A tyrosine on a helix of the target, a phosphoesterase from Syntrophomonadaceae, marked the site where the starting nanobody sat, with side chains from CDR1, CDR2 and CDR3 gathered around its ring. Every structure and outcome described here was a model prediction, and none came from experiment.

Target sequence: MKIAVIGDTHGRIEKICRELKLVKADQIFFTGDFLSDAKRIAHHLGGVMLHAVAGNCDFYESGPAERILDLEGKRFYMVHGHQYGVKISVNSLYYRGLELGADVVLFGHTHIPFCKQIEGIWLINPGSPSRPRLDKKGSYVLLYLEKGKIEVAIEYI

Starting nanobody, numbered sequentially along the chain: QVQLVESGGGLVQAGGSLRLSCAASGSSISTGDMGWYRQAPGKERELVAAILSDGVTYYADSVKGRFTISRDNAKNTVYLQMNSLKPEDTAVYYCNFLPPIYVGSPRDGYGYWGKGTPVTVSS

Co-folded model of the target and the binder:
Amino acid sequence: MKIAVIGDTHGRIEKICRELKLVKADQIFFTGDFLSDAKRIAHHLGGVMLHAVAGNCDFYESGPAERILDLEGKRFYMVHGHQYGVKISVNSLYYRGLELGADVVLFGHTHIPFCKQIEGIWLINPGSPSRPRLDKKGSYVLLYLEKGKIEVAIEYI
Amino acid sequence: QVQLVESGGGLVQAGGSLRLSCAASGSSISTGDMGWYRQAPGKERELVAAILSDGVTYYADSVKGRFTISRDNAKNTVYLQMNSLKPEDTAVYYCNFLPPIYVGSPRDGYGYWGKGTPVTVSS
């Protein structure tokens, strides 16, 4: 299973939509900011399965603040991350992942890609495809889930 | 170099209590998170309790209400008070220190580990 992890599009989806049409992911995980962008992306891709959480800028859009998804024997926890101070460090989010029995924690908010395993738990932030920080290229993440194995790659656009 | 030394383990009857201690050296524990993990034979290591630098605590469901984590920054020591012990609490208990993992850091998220202290709970 190929999963595209995206977030923090902040109203600009053109580059990521072009990329995703080439990649042809089986599902999309959207980490927030903005939920309306997630709906537009799903529409442009012909209604690909998309799971989203609300970001700190999603005041008027209805959506959950967090999600737990169990896929192929792996538990995914999704949250935008502003609730856990992720602009400073990821430690609080790591302990939340442990508390939930998560194998993978997906977050956003920082606009900086982050893909590290911390004591057996994946913490993954796709960065921003349209609003990257530190004069970097736009980014998203491809996550491969096969027979209980997880592989992740940061993709720059 | 951070070193962590656990003590206070041993043999105890079910329903009893133990207090584990972890003395740290080479860094102040106030700068990061402290945790207790355990590993029973043939099982994966699991979190028991953690106390973050800001005082927030986390507990495994299996120990909530029975175990209490605390720290004494002046003694550079973290404790685990274990009450109402059960045979399934039998494991080697490890102390962990996890410094802050900053966004943008190239470093992987590894903490520092003690050598462990065995706890056996007999029925």
């Amino acid at each position: 299973m190929k999963i595209a992890v995206i977030g923090d599009t902040h109203g600009r989806i053109e580059k990521i939509c072009r990329e995703l049409k080439l990649v042809k992911a089986d599902q999309i995980f959207f980490t927030g900011d903005f939920l309306s962008d997630a709906k537009r992306i799903a529409h442009h891709l012909g209604g690909v399965m998309l799971h989203a959480v609300a970001g700190n800028c999603d005041f008027y859009e209805s959506g959950p603040a967090e999600r737990i998804l169990d896929l192929e024997g792996k538990r995914f926890y999704m949250v935008h991350g502003h609730q856990y101070g992720v602009k400073i460090s990821v430690n609080s989010l790591y302990y939340r992942g442990l508390e939930l029995g998560a194998d993978v924690v997906l977050f956003g908010h920082t606009h900086i890609p982050f893909c590290k395993q911390i004591e057996g738990i994946w913490l993954i932030n796709p960065g921003s495809p349209s609003r990257p920080r530190l004069d970097k290229k736009g980014s998203y993440v491809l996550l491969y889930l096969e027979k209980g194995k997880i592989e992740v790659a940061i993709e720059y656009i | 170099q951070v070193q962590l030394v656990e003590s206070g383990g041993g043999l105890v009857q079910a329903g009893g209590s133990l207090r584990l201690s972890c003395a740290a050296s080479g860094s102040s524990i106030s700068t990061g998170d402290m945790g207790w993990y355990r590993q029973a034979p043939g099982k994966e290591r699991e979190l028991v309790a953690a106390i973050l630098s800001d005082g927030v605590t986390y507990y495994a469901d299996s120990v909530k209400g029975r175990f209490t984590i605390s720290r004494d920054n002046a003694k550079n020591t973290v404790y685990l008070q274990m009450n109402s012990l059960k045979p399934e609490d039998t494991a080697v208990y490890y102390c962990n220190f996890l410094p802050p993992i900053y966004v943008g850091s190239p470093r992987d998220g590894y903490g520092y580990w003690g050598k462990g202290t065995p706890v056996t709970v007999s029925s």

That tyrosine was target Y95, and binder D33, A50, L52, Y58 and L98 rested against it. Nearby, the CDR3 backbone hydrogen-bonded to target V90 and N91. Each mutant was made from the best design so far and compared with it.

With L98->H and G109->N, the binder was predicted to bind far less avidly. Binder L98 had lain against target Y94 and Y95, while G109 had only grazed target I118. The mutant could not be placed reliably. A polar histidine may have suited the aromatic patch poorly, but either edit could have been responsible.

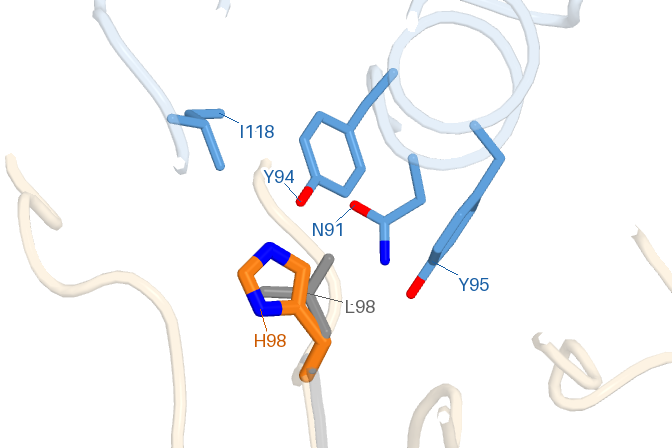
L98->H beside target N91, Y94, Y95 and I118, with the old side chain gray, the new one orange and target residues blue. Only one of the repeated predictions is pictured each time, with dashes for its possible hydrogen bonds; only those that persist from model to model count as bonds in the text.

The model output for P106->I was greatly impaired binding. The proline had only brushed target K116, yet no dependable pose remained. So light a contact did not explain the loss.

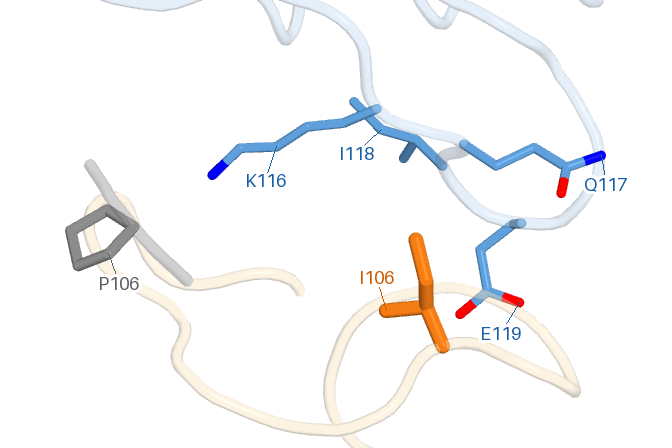
P106->I laid onto the earlier pose, with target K116, Q117, I118 and E119.

For D33->E with P106->T, the computed call was much weaker binding. Binder D33 had hydrogen-bonded to target N91 and leaned on Y95, and glutamate's extra methylene may have spoiled that fit. The pose was uncertain, however, and the threonine could also have done the harm.

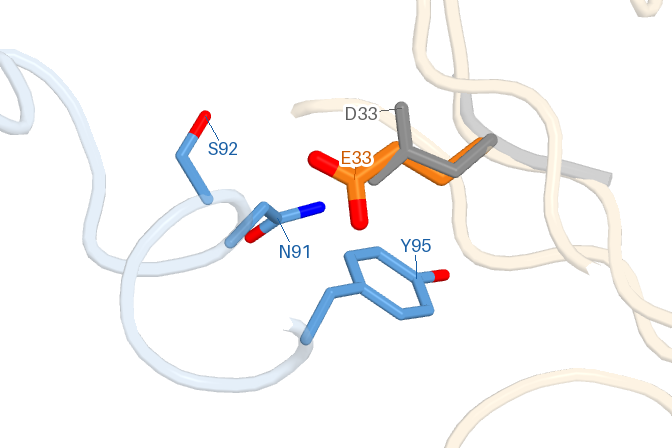
D33->E laid onto the earlier pose, with target N91, S92 and Y95.

The bottom line on P100->Y with G109->K was far poorer predicted binding. Binder P100 had skimmed target S89 and N91, and G109 had skimmed target I118. No clear binding mode emerged. Replacing a proline and a glycine may have reshaped CDR3, though their effects could not be separated.

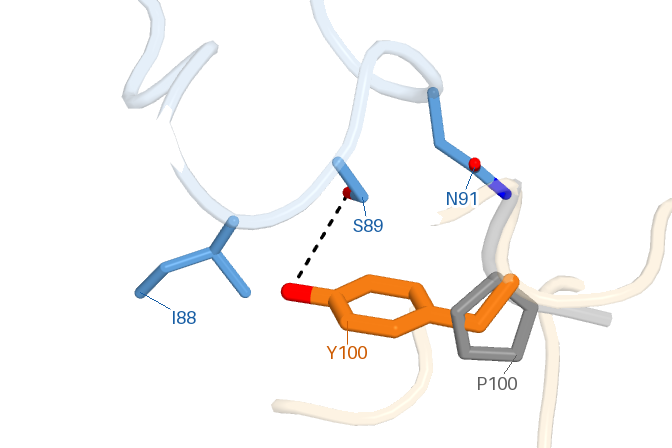
P100->Y beside target I88, S89 and N91.

Introducing P106->R gave an improvement in modelled binding, and this mutant became the best design so far. The arginine lay near target K136, a pairing of like charges that did not account for the gain. Binder Y110 newly settled against target I118, so the benefit may have come indirectly through the loop's position.

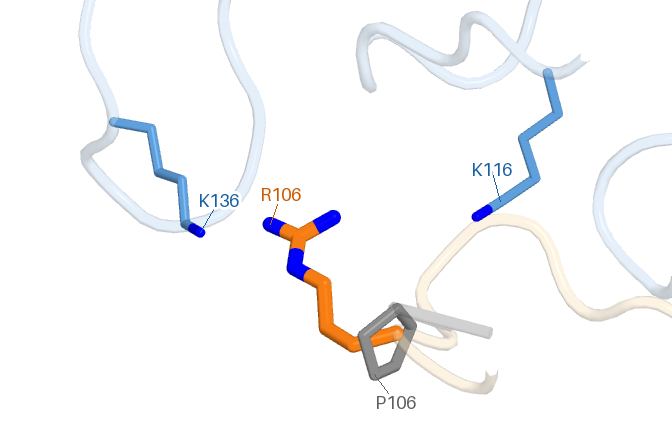
P106->R beside target K116 and K136.

Predicted binding, given L98->Y, dropped steeply. The leucine had nestled against target N91, Y94 and Y95, and the mutant had no trustworthy pose. This edit stood alone, suggesting that the space suited a compact aliphatic side chain better than a long phenolic one.

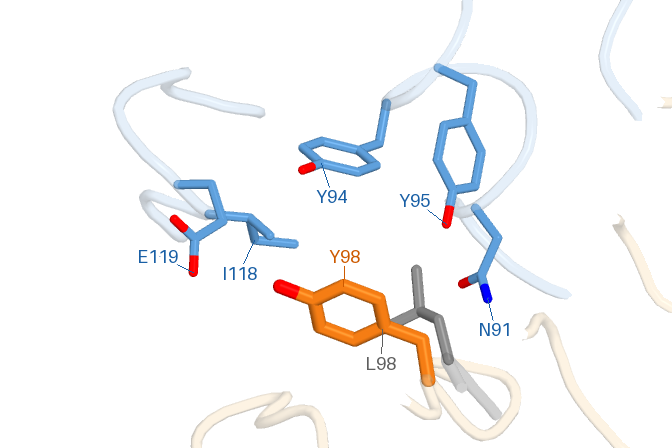
L98->Y beside target N91, Y94, Y95, I118 and E119.

With D33->M, Y58->Q and R107->E, the binder was expected to bind far less avidly. Methionine gave up the carboxylate that had bonded to target N91. Glutamine removed a ring that had covered target Y95, R96 and E99, along with its hydrogen bond to the S92 backbone. Glutamate reversed a charge at the edge of target K116. Without a credible pose, the blame could not be divided.

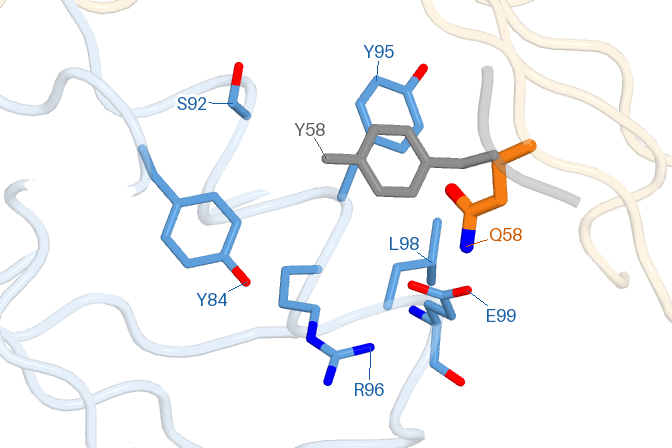
Y58->Q beside target Y84, S92, Y95, R96, L98 and E99.

For I101->W with V103->Y, the model returned severely impaired binding. Binder I101 had fitted against target V90, F114 and I118, and V103 against target T110 and I112. The mutant found no convincing placement, perhaps because one or both rings were too bulky for surfaces that had held small branched residues.

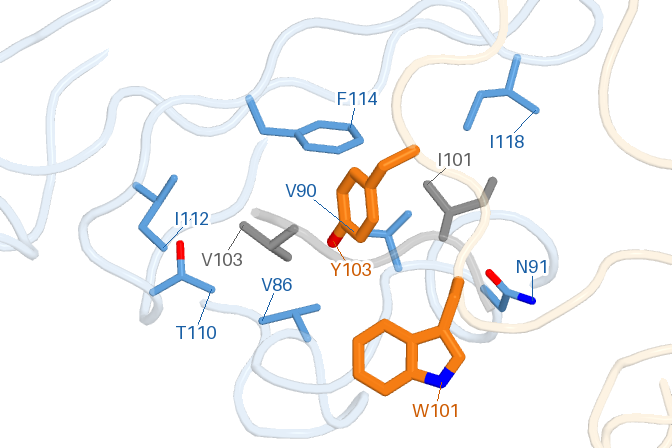
V103->Y and I101->W laid onto the earlier pose, with target V86, V90, N91, T110, I112, F114 and I118.

The computed call on Y58->W, I101->G and R106->S was greatly weakened binding. The edits enlarged the ring beside target Y95, stripped away the side chain facing target V90, F114 and I118, and removed the arginine adopted earlier. Any of these could have hurt, and the pose was too doubtful to say which.

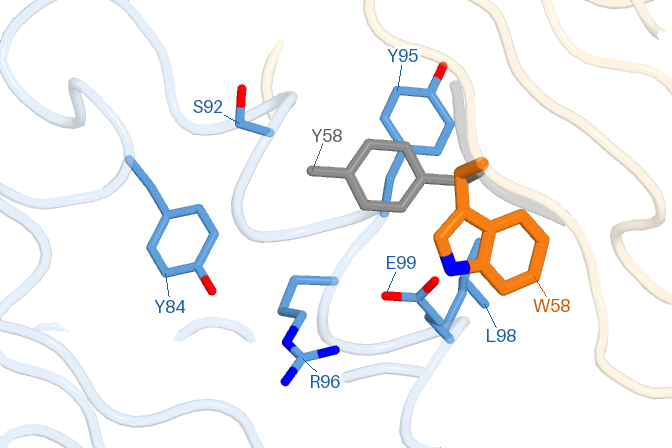
Y58->W laid onto the earlier pose, with target Y84, S92, Y95, R96, L98 and E99.

The upshot of Y59->W with Y102->D was poorer predicted binding. Old and new residues made the same glancing contacts, position 59 with target E99 and position 102 with target I88, S89 and F114. A salt bridge from binder K64 to target E99 disappeared, which may have contributed, but the cause remained unclear.

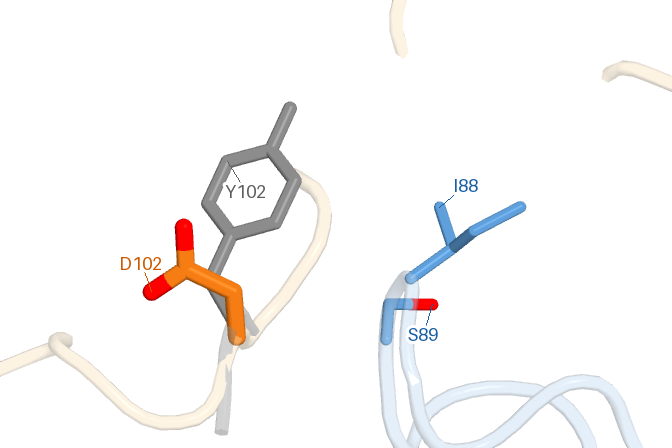
Y102->D beside target I88 and S89.

Introducing Y58->F and I101->V brought an improvement in computed binding, and both were carried forward. F58 lost the hydrogen bond to target S92 but stayed on Y95 and E99. V101 kept the isoleucine's nonpolar partners and its backbone bonds to target V90 and N91. Binder V103 gained a backbone bond with target I88 and contact with K87, while binder L98 reached target I118. The loop may have seated better, offsetting the loss of binder Y37's bond to target Y94 and of salt bridges from binder R45 and K64 to target E119 and E99. Neither edit was tested alone.

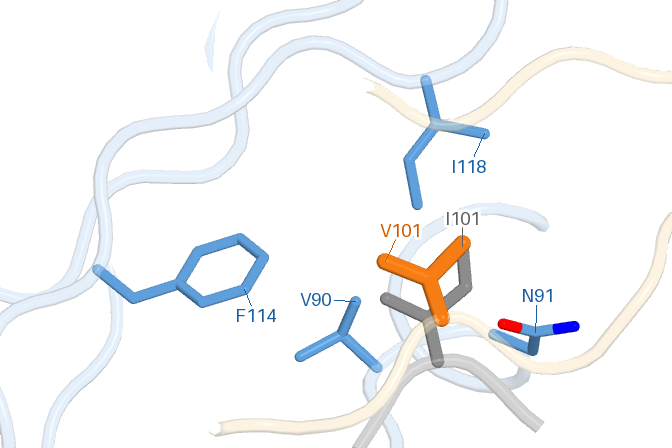
I101->V beside target V90, N91, F114 and I118.

Modelled binding, given R106->P, fell, so the arginine stayed. Both residues made a backbone hydrogen bond to target K116, but with proline, binder V103 no longer rested on target I88. This again suggested that position 106 acted through the rest of the loop.

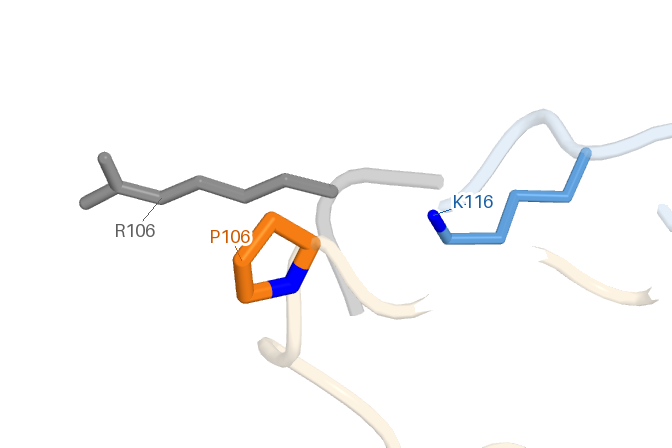
R106->P beside target K116.

With G104->Y, G109->P and G111->S, the binder was predicted to bind more avidly and became the best design so far. P109 traded glycine's backbone bonds with target Q117 and E119 for packing against K116 and I118. S111 hydrogen-bonded to target E119 where glycine had used its backbone, and position 104 had no lasting contact before or after. Binder Y37 regained its bond to target Y94, D33 packed against target N91, and the R107 backbone bonded to target K116, while V103 let go of target K87 and I88. Fewer glycines may have stiffened CDR3, though no single edit could be credited.

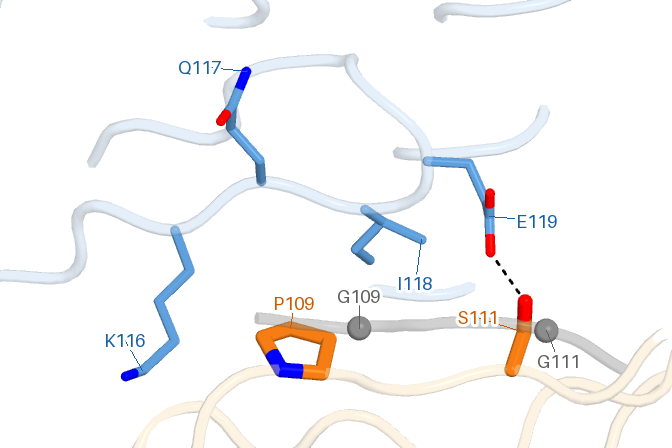
G109->P and G111->S beside target K116, Q117, I118 and E119.

The model output for F58->Y with S111->I was heavily impaired binding. F58 had by now spread across target S92, Y95, R96 and E99, whereas tyrosine kept only Y95 and E99. I111 pressed against target I118 and E119 without serine's hydrogen bond, and binder W113 lost its own bond to E119. Depriving that carboxylate of these partners was a plausible cost, although the tyrosine may have shared the blame.

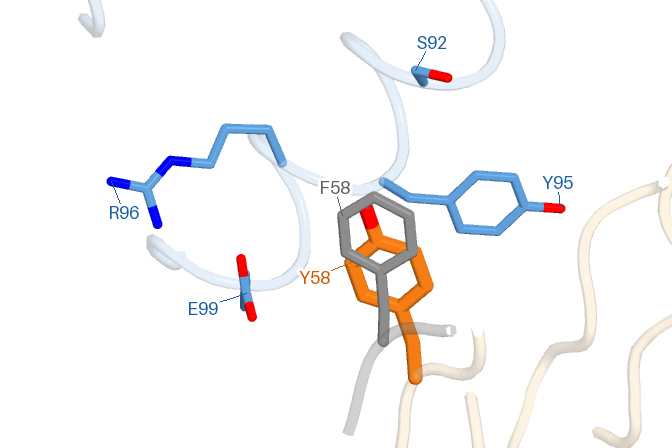
F58->Y beside target S92, Y95, R96 and E99.

For L98->G with Y102->F, the computed call was far weaker binding. Binder L98 had bridged target Y94, Y95 and I118, Y102 had rested on target I88, and the mutant had no reliable pose. Emptying the leucine's space seemed a likelier cause than losing a hydroxyl, but the edits were not separated.

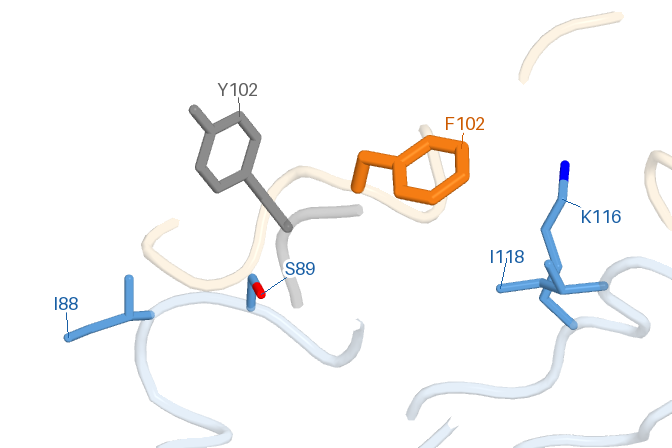
Y102->F beside target I88, S89, K116 and I118.

The best design overall carried Y58->F, I101->V, G104->Y, P106->R, G109->P and G111->S. It was predicted to bind far better than the start, and its interface was modelled with confidence.

Final sequence: QVQLVESGGGLVQAGGSLRLSCAASGSSISTGDMGWYRQAPGKERELVAAILSDGVTFYADSVKGRFTISRDNAKNTVYLQMNSLKPEDTAVYYCNFLPPVYVYSRRDPYSYWGKGTPVTVSS

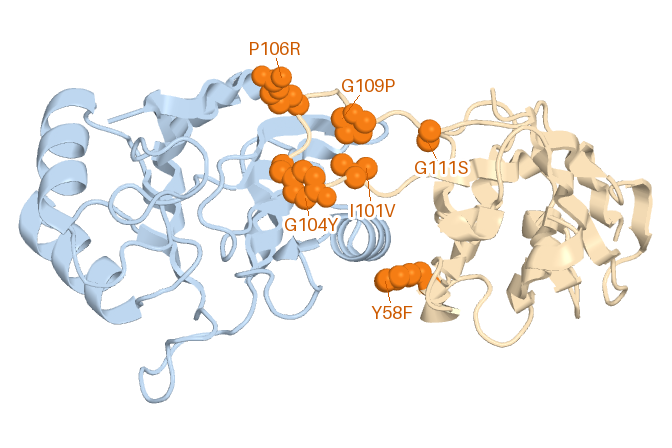
The whole final complex, with the target pale blue, the binder pale orange and the side chains that differ from the start as orange spheres.

The predictions favored a binder that surrounded target Y95 with nonpolar side chains: A50, L52, F58 and a leucine at 98, where every mutant with a replacement fared far worse. Polar partners flanked this patch, with binder D33 bonding to target N91 and Y37 to target Y94. At 101, they favored a small branched residue against target V90, F114 and I118, with its backbone bonded to V90 and N91. Along the neighboring target strand, the preferred design had P109 on target K116 and I118, D108 in a salt bridge with K116, and hydrogen-bond donors at 111 and 113 for target E119. Arginine was preferred at 106, the only gain traced to a single edit. The clearest things to avoid were tyrosine at 98 and isoleucine at 106. On the weaker evidence of combined edits, the predictions also disfavored replacing D33, bulky rings at 101 and 103, glycine at 98 or 101, and a nonpolar residue at 111.